Researcher: The target is a sterol-binding domain protein from Kangiella: MNTAKLINKPTVFIQEIGQQILQPKNLGQLVTTLPKGVNVRLIQWVLNNRLLPQLTGQEFKYLEGRQLAIEIKDARLIVIIGYSSSRLCCYDLLNGTKNQEYRYDATLSIDTLCAIELMQQTVDPDTLFFQRKLSIRGDTELAHHVKNTLDTLPSEVIPNIVRQIMSVYARTLKGS

The starting design is a 69-residue minibinder: DDEDDIELLKILEAQMEFIIDELEKILEFLKSQPKSEKIKEMIKFVELLKMFIEQMKHEIQSELEELQQ

Predicted complex (target, then binder):
Amino acid sequence: MNTAKLINKPTVFIQEIGQQILQPKNLGQLVTTLPKGVNVRLIQWVLNNRLLPQLTGQEFKYLEGRQLAIEIKDARLIVIIGYSSSRLCCYDLLNGTKNQEYRYDATLSIDTLCAIELMQQTVDPDTLFFQRKLSIRGDTELAHHVKNTLDTLPSEVIPNIVRQIMSVYARTLKGS
Amino acid sequence: DDEDDIELLKILEAQMEFIIDELEKILEFLKSQPKSEKIKEMIKFVELLKMFIEQMKHEIQSELEELQQ
């Protein structure tokens, strides 16, 4: 017992280092180390090949000509998206704060654990809005459309393997 | 434009392969550690993430084959 505890000192430090790497701000910083042109195109590819085919194709048309910022606050990530030519567009991925380059017609803001709960559908979007854990600011009509989209997304939008990944990740964040 | 798409998909495929290789190295390291509940959960997380990246790579490869025909 006690001898095994002393031998495991490096293991405890390794576990703590692994926990630090997996913190949202560190993963957000890691995601942005790739060149922006590649990161943006990867996000756009994922949106159009994983997300959009699960939908009827009209759920995001209201974004045409508009710029929606999705902010994961604790990860310091801001994704700027739109819609053009029947496809979702990713205009930029920012680490830190908004810049002056974009109009930001609306901004959806959430922390990582709340975003996971929303994707797992273990919490209702209206509950997160009421608790101020999910917020949207900007153009009133656009904000209404975004809220309606969140309320009506079908459960199969998130693939089961992504659900499993997010579930395990949420447990590691909550652990200790 | 098809040539630009092919070039992008090749870059994405190479990045998926690189990420998979790094995840395998991380798995080898984690599996060499004394087992704890935290280590077991980290292994499960990395295994699931590797599976997801492998699926994305296969989808990218399929799209490349379609565009190159």

What is the site like?

Modeller: It is mostly helical. The target offers hydrophobic side chains, including L22, L34, L42, W45, I165 and Y169, along with the positively charged R41, R50 and R171. All structures and binding changes here are computed, with no measurement to confirm them. The starting design has no reliable placement on the target.

Researcher: What does K38N/F45I do in the binder's second helix?

Modeller: It ranks worse than the start. Neither design settles into a credible complex, so contacts cannot explain the difference.

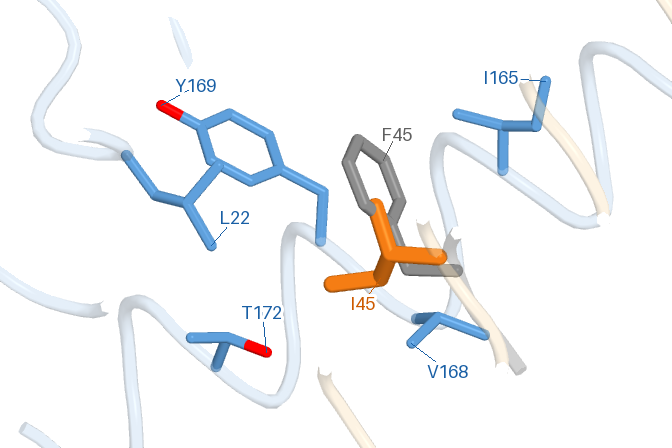
F45I near target L22, I165 and Y169, with the old side chain gray, the new one orange and target residues blue. Only one of the repeated predictions is pictured each time, with dashes for its possible hydrogen bonds; the description keeps to bonds found in a majority of the models.

Researcher: And L12I/E41D?

Modeller: Computed binding goes up sharply, and a well-defined complex appears. I12, in the first helix, rests against target W45, while D41, in the second, forms a salt bridge with target R171. The branched hydrophobe and shorter acid may fit these partners better, though their contributions cannot be separated. This becomes the parent sequence, the best so far, on which new mutations are made.

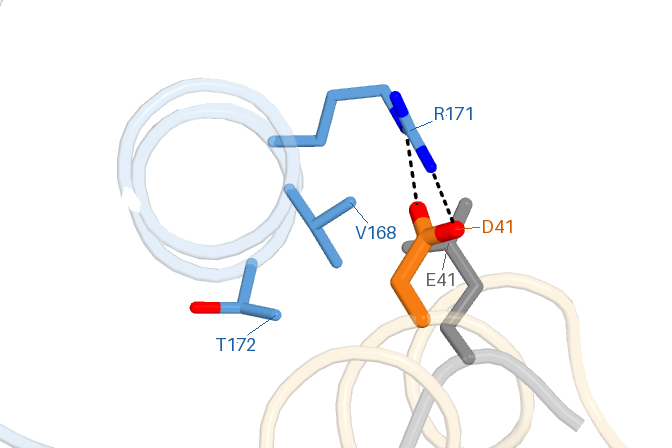
E41D with target V168, R171 and T172.

Researcher: What about F29S/L49V?

Modeller: The predicted effect is negative. The F29 ring lay against target I14 and G18, and the small, polar serine holds no lasting contact. V49 sits more closely against target I165 than leucine did, but apparently does not compensate. The parent sequence stays.

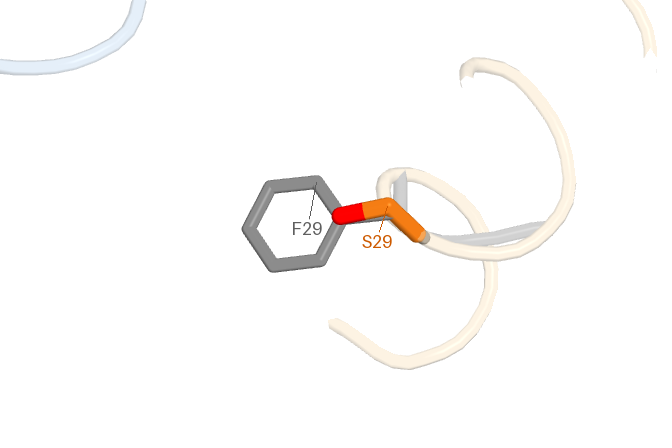
F29S, with the old binder laid onto the new pose and no target residue close enough to draw.

Researcher: How does I12V/M56Y fare?

Modeller: It ranks far worse. I12 touched target W45, and M56, in the second helix, spanned target W45, V46 and R50. Both replacements meet target L42 instead, and binder M16 also loses W45. A shorter branch and a rigid ring seem poorly matched to that tryptophan.

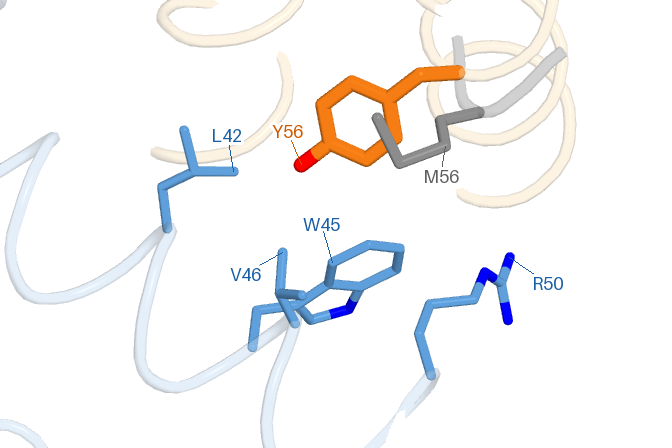
M56Y with target L42, W45, V46 and R50.

Researcher: What happens with M16Y/M42H?

Modeller: It is predicted to be very damaging, and the binder's placement becomes uncertain. M16 lay against target L42 and W45, and M42 against target Q19, L22 and T172. Either site may need a flexible chain where there is now a ring.

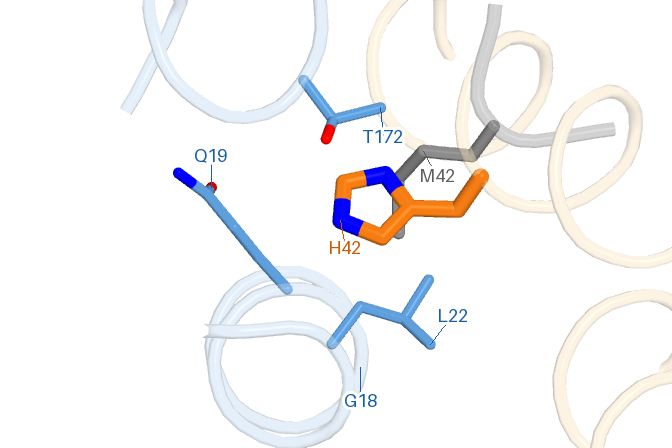
M42H with target G18, Q19, L22 and T172.

Researcher: And K44M/F45L?

Modeller: Computed binding goes down. M44 keeps the lysine's contact with target V168. F45 reached target L22, I165 and Y169, whereas leucine trades I165 for V168. The binder gains contacts with target Q15, but its first helix loses some with target L34, V38 and W45. The smaller side chain may seat the binder differently.

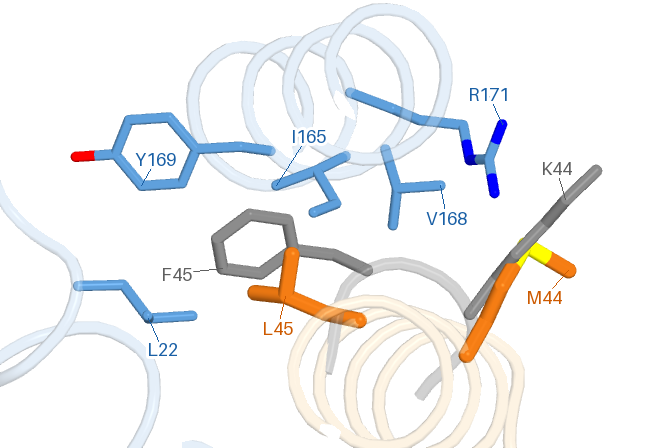
K44M/F45L with target L22, I165, V168, Y169 and R171.

Researcher: What does L48I/I60V do?

Modeller: It is predicted to impair binding greatly. Position 48 still meets target Q164 and I165, and position 60 still meets target W45. Elsewhere, binder M16 loses target W45 and binder M56 loses target R50. Altered shape may disturb nearby packing, but the contacts hardly explain so large a drop.

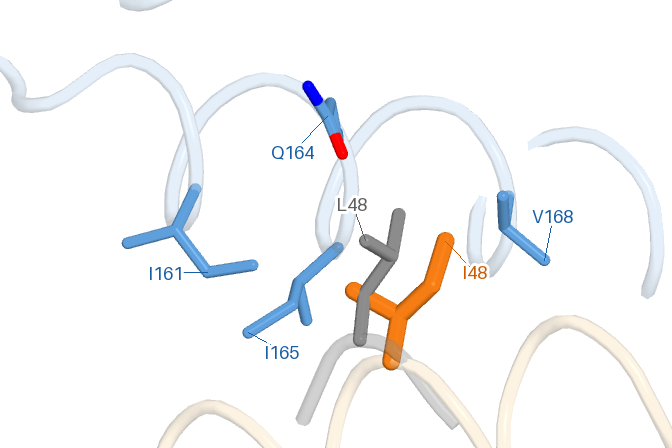
L48I with target I161, Q164, I165 and V168.

Researcher: How about M16Q/F18N in the first helix?

Modeller: The predicted effect is strongly negative. M16 covered target L42 and W45, and F18 covered target L34, but neither amide keeps a stable contact. Polar groups are probably poor partners for this greasy surface.

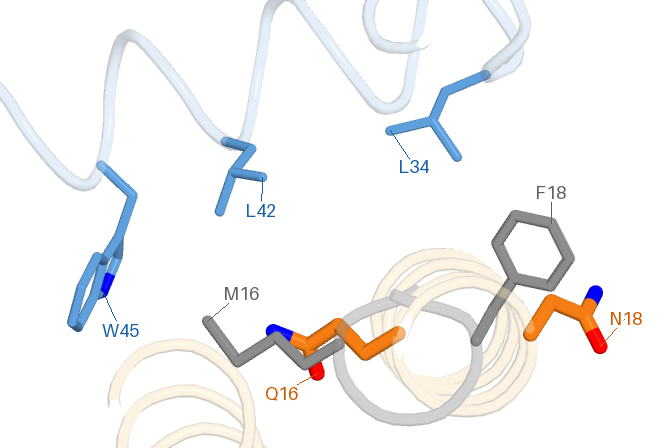
M16Q/F18N with target L34, L42 and W45.

Researcher: And Q15L/K38S?

Modeller: This ranks much worse, with no dependable complex. Binder Q15 sat against target V38, while binder K38 only grazed target T172, G175 and S176. Losing the glutamine, with its hydrogen-bonding amide, is the likelier cause, though the pair leaves that open.

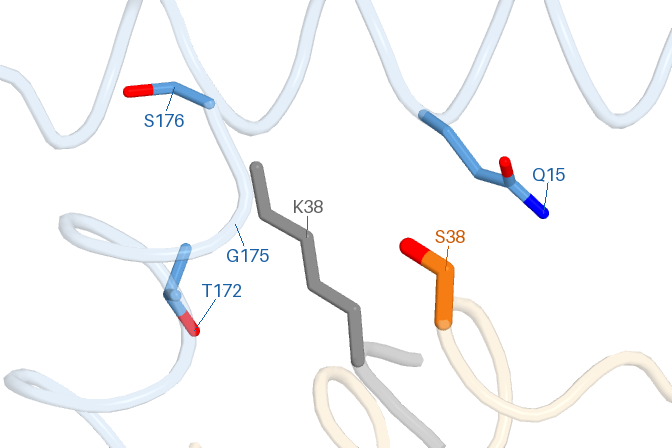
K38S with target Q15, T172, G175 and S176.

Researcher: What about Q15R/E63D?

Modeller: Computed binding goes down steeply, and again the placement is uncertain. E63 merely brushed target W45, so suspicion falls on binder Q15. Since both the leucine and arginine variants lose out, the spot beside target V38 may prefer a neutral, polar side chain.

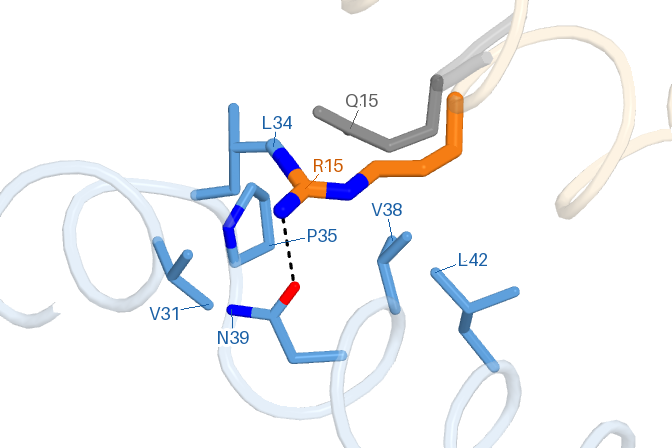
Q15R with target L34, V38, N39 and L42.

Researcher: How does I26L/L48A come out?

Modeller: It is predicted to be highly damaging, and no clear binding position survives. I26 leaned on target I21, and L48 on target Q164 and I165. Alanine removes most of the latter side chain. Together with the L48I variant, this suggests that both size and shape matter there, although I26L may contribute.

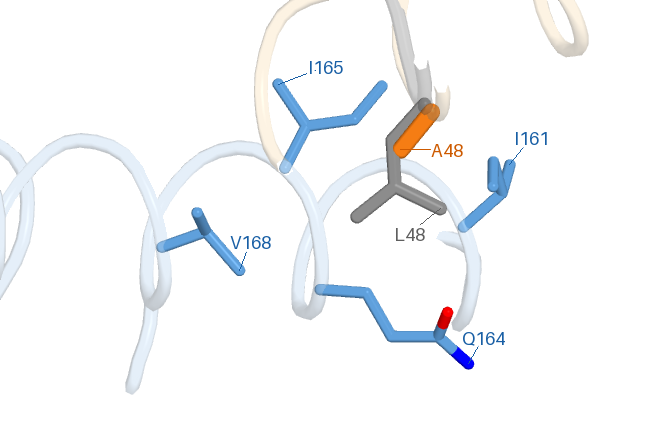
L48A, laid onto the earlier design's pose, with target I161, Q164, I165 and V168.

Researcher: What comes of F45I/I60V?

Modeller: It ranks far worse, and the binder shifts. V60 still touches target W45. I45 keeps target Y169 and picks up V168, but gives up L22 and I165, and the first helix loses contacts too. As with leucine, an aliphatic chain seems unable to match the ring's reach.

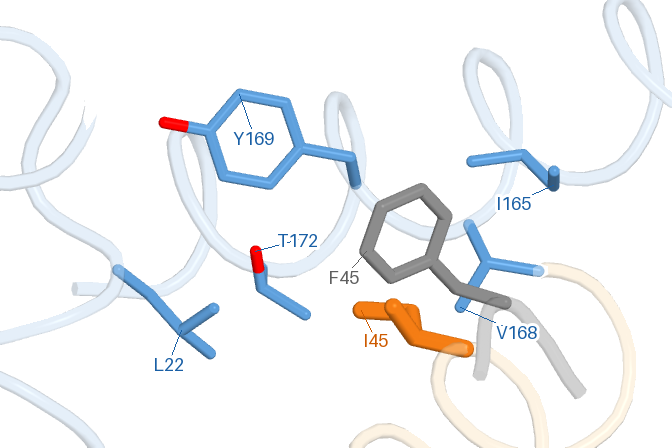
F45I with target L22, I165, V168, Y169 and T172.

Researcher: And M56T/E59A?

Modeller: The pair is predicted to impair binding. T56 keeps target W45 and hydrogen-bonds to target R50, but loses V46. Alanine removes the salt bridge from E59 to target R50, and the new hydrogen bond may be an inadequate substitute.

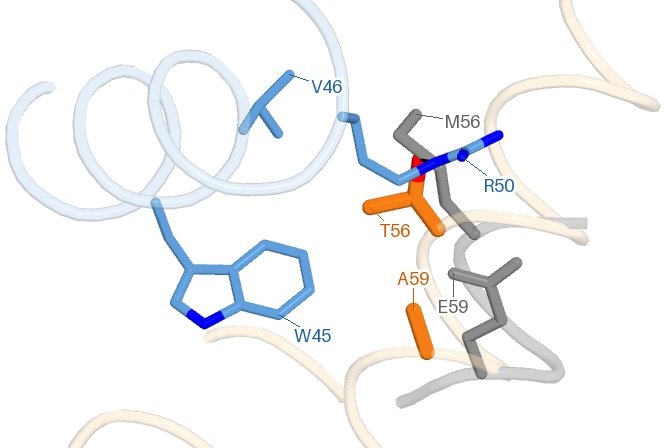
M56T/E59A with target W45, V46 and R50.

Researcher: What does I12G/I60T do?

Modeller: Computed binding goes down a long way. Both isoleucines rested on target W45. G12 only skims target V38, T60 has no persistent partner, and binder M16 and M56 lose W45 too. The hydrophobic cluster around the tryptophan appears to unravel, and glycine may also loosen the helix.

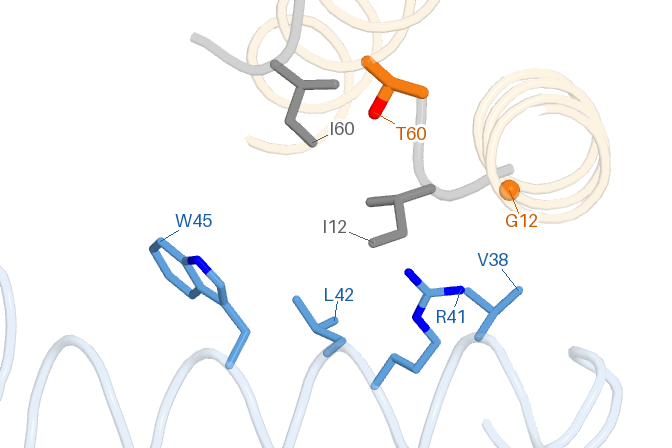
I12G/I60T with target V38, R41, L42 and W45.

Researcher: How about E59S/E63R?

Modeller: The predicted effect is negative and large. S59 touches target W45 and hydrogen-bonds to target R50, but the salt bridge is gone. R63 loses the glutamate's faint contact with W45. Removing two acids and adding a positive charge probably suits the surface around R50 badly.

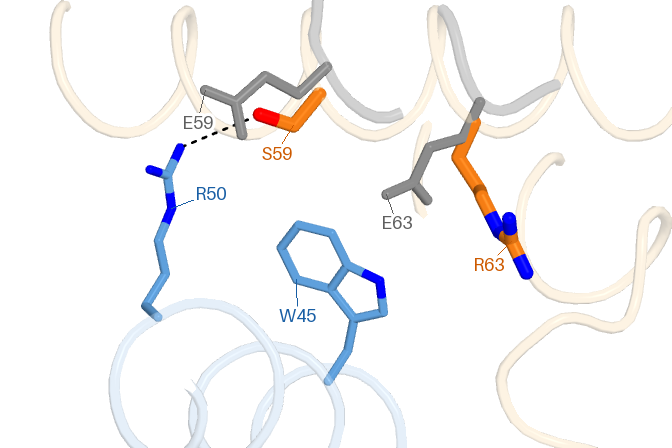
E59S/E63R with target W45 and R50.

Researcher: And M42Q/E59D?

Modeller: It is predicted to improve binding. Q42 keeps methionine's contacts with target L22 and T172, and now hydrogen-bonds to the backbone of target Q19. Unlike histidine, it offers a polar tip on a flexible chain. D59 preserves the salt bridge to target R50. The added hydrogen bond is a plausible cause, but either mutation could be responsible. This is the new parent sequence.

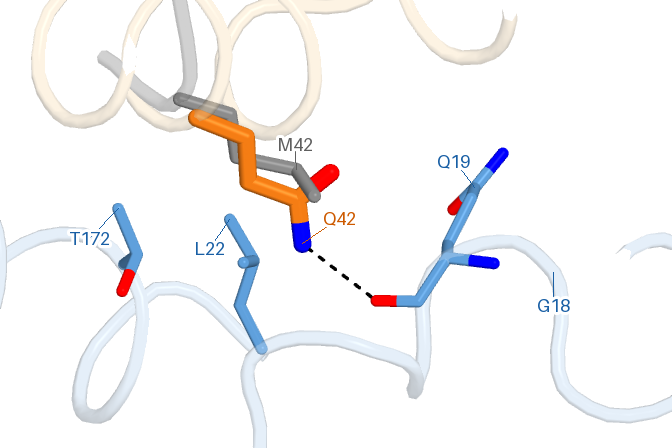
M42Q with target G18, Q19, L22 and T172.

Researcher: What about F29G/M56L?

Modeller: It ranks worse than that parent sequence. Glycine, like serine, gives up the ring's contacts with target I14 and G18. L56 scarcely reaches target W45 and R50, where methionine sat snugly, and binder M16 loses W45. Methionine's long, unbranched chain may be what tyrosine, threonine and leucine all lack.

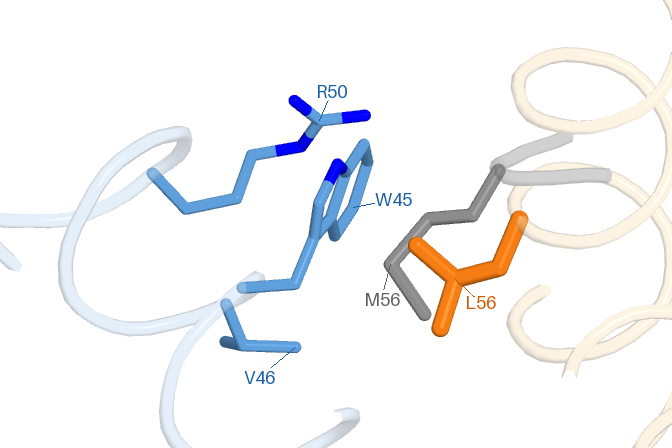
M56L with target W45, V46 and R50.

Researcher: Which design is best overall?

Modeller: The one carrying L12I/E41D/M42Q/E59D, which ranks far better than the start and has a confidently predicted interface: DDEDDIELLKIIEAQMEFIIDELEKILEFLKSQPKSEKIKDQIKFVELLKMFIEQMKHDIQSELEELQQ

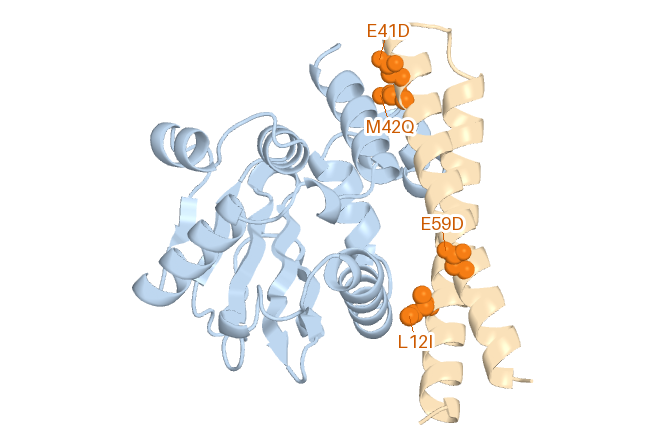
The whole final complex, with the target pale blue, the binder pale orange and side chains that differ from the start as orange spheres.

Researcher: So what does this target want from a binder?

Modeller: Mutations always came in pairs, so preferences at single positions are inferences. The predictions favor closely fitted hydrophobic side chains, with binder I12, M16, M56 and I60 surrounding target W45. They also favor an aromatic ring at binder position 45, spanning target L22, L27, I165 and Y169, supported by binder L48 and F52 against target I165. Binder F18, I26 and F29 cover target L34, I21 and I14, respectively.

Among polar contacts, they favor acids at binder positions 41 and 59, facing target R171 and R50, with aspartate at both in the best design. Glutamine suits binder positions 15 and 42, where it hydrogen-bonds to target N39 and the backbone of target Q19.

They argue against shrinking the hydrophobic anchors or making them polar, putting rings at binder positions 16, 42 or 56, and removing the negative charge opposite target R50. Even swaps between similar hydrophobes call for caution, because this surface appears sensitive to exact shape.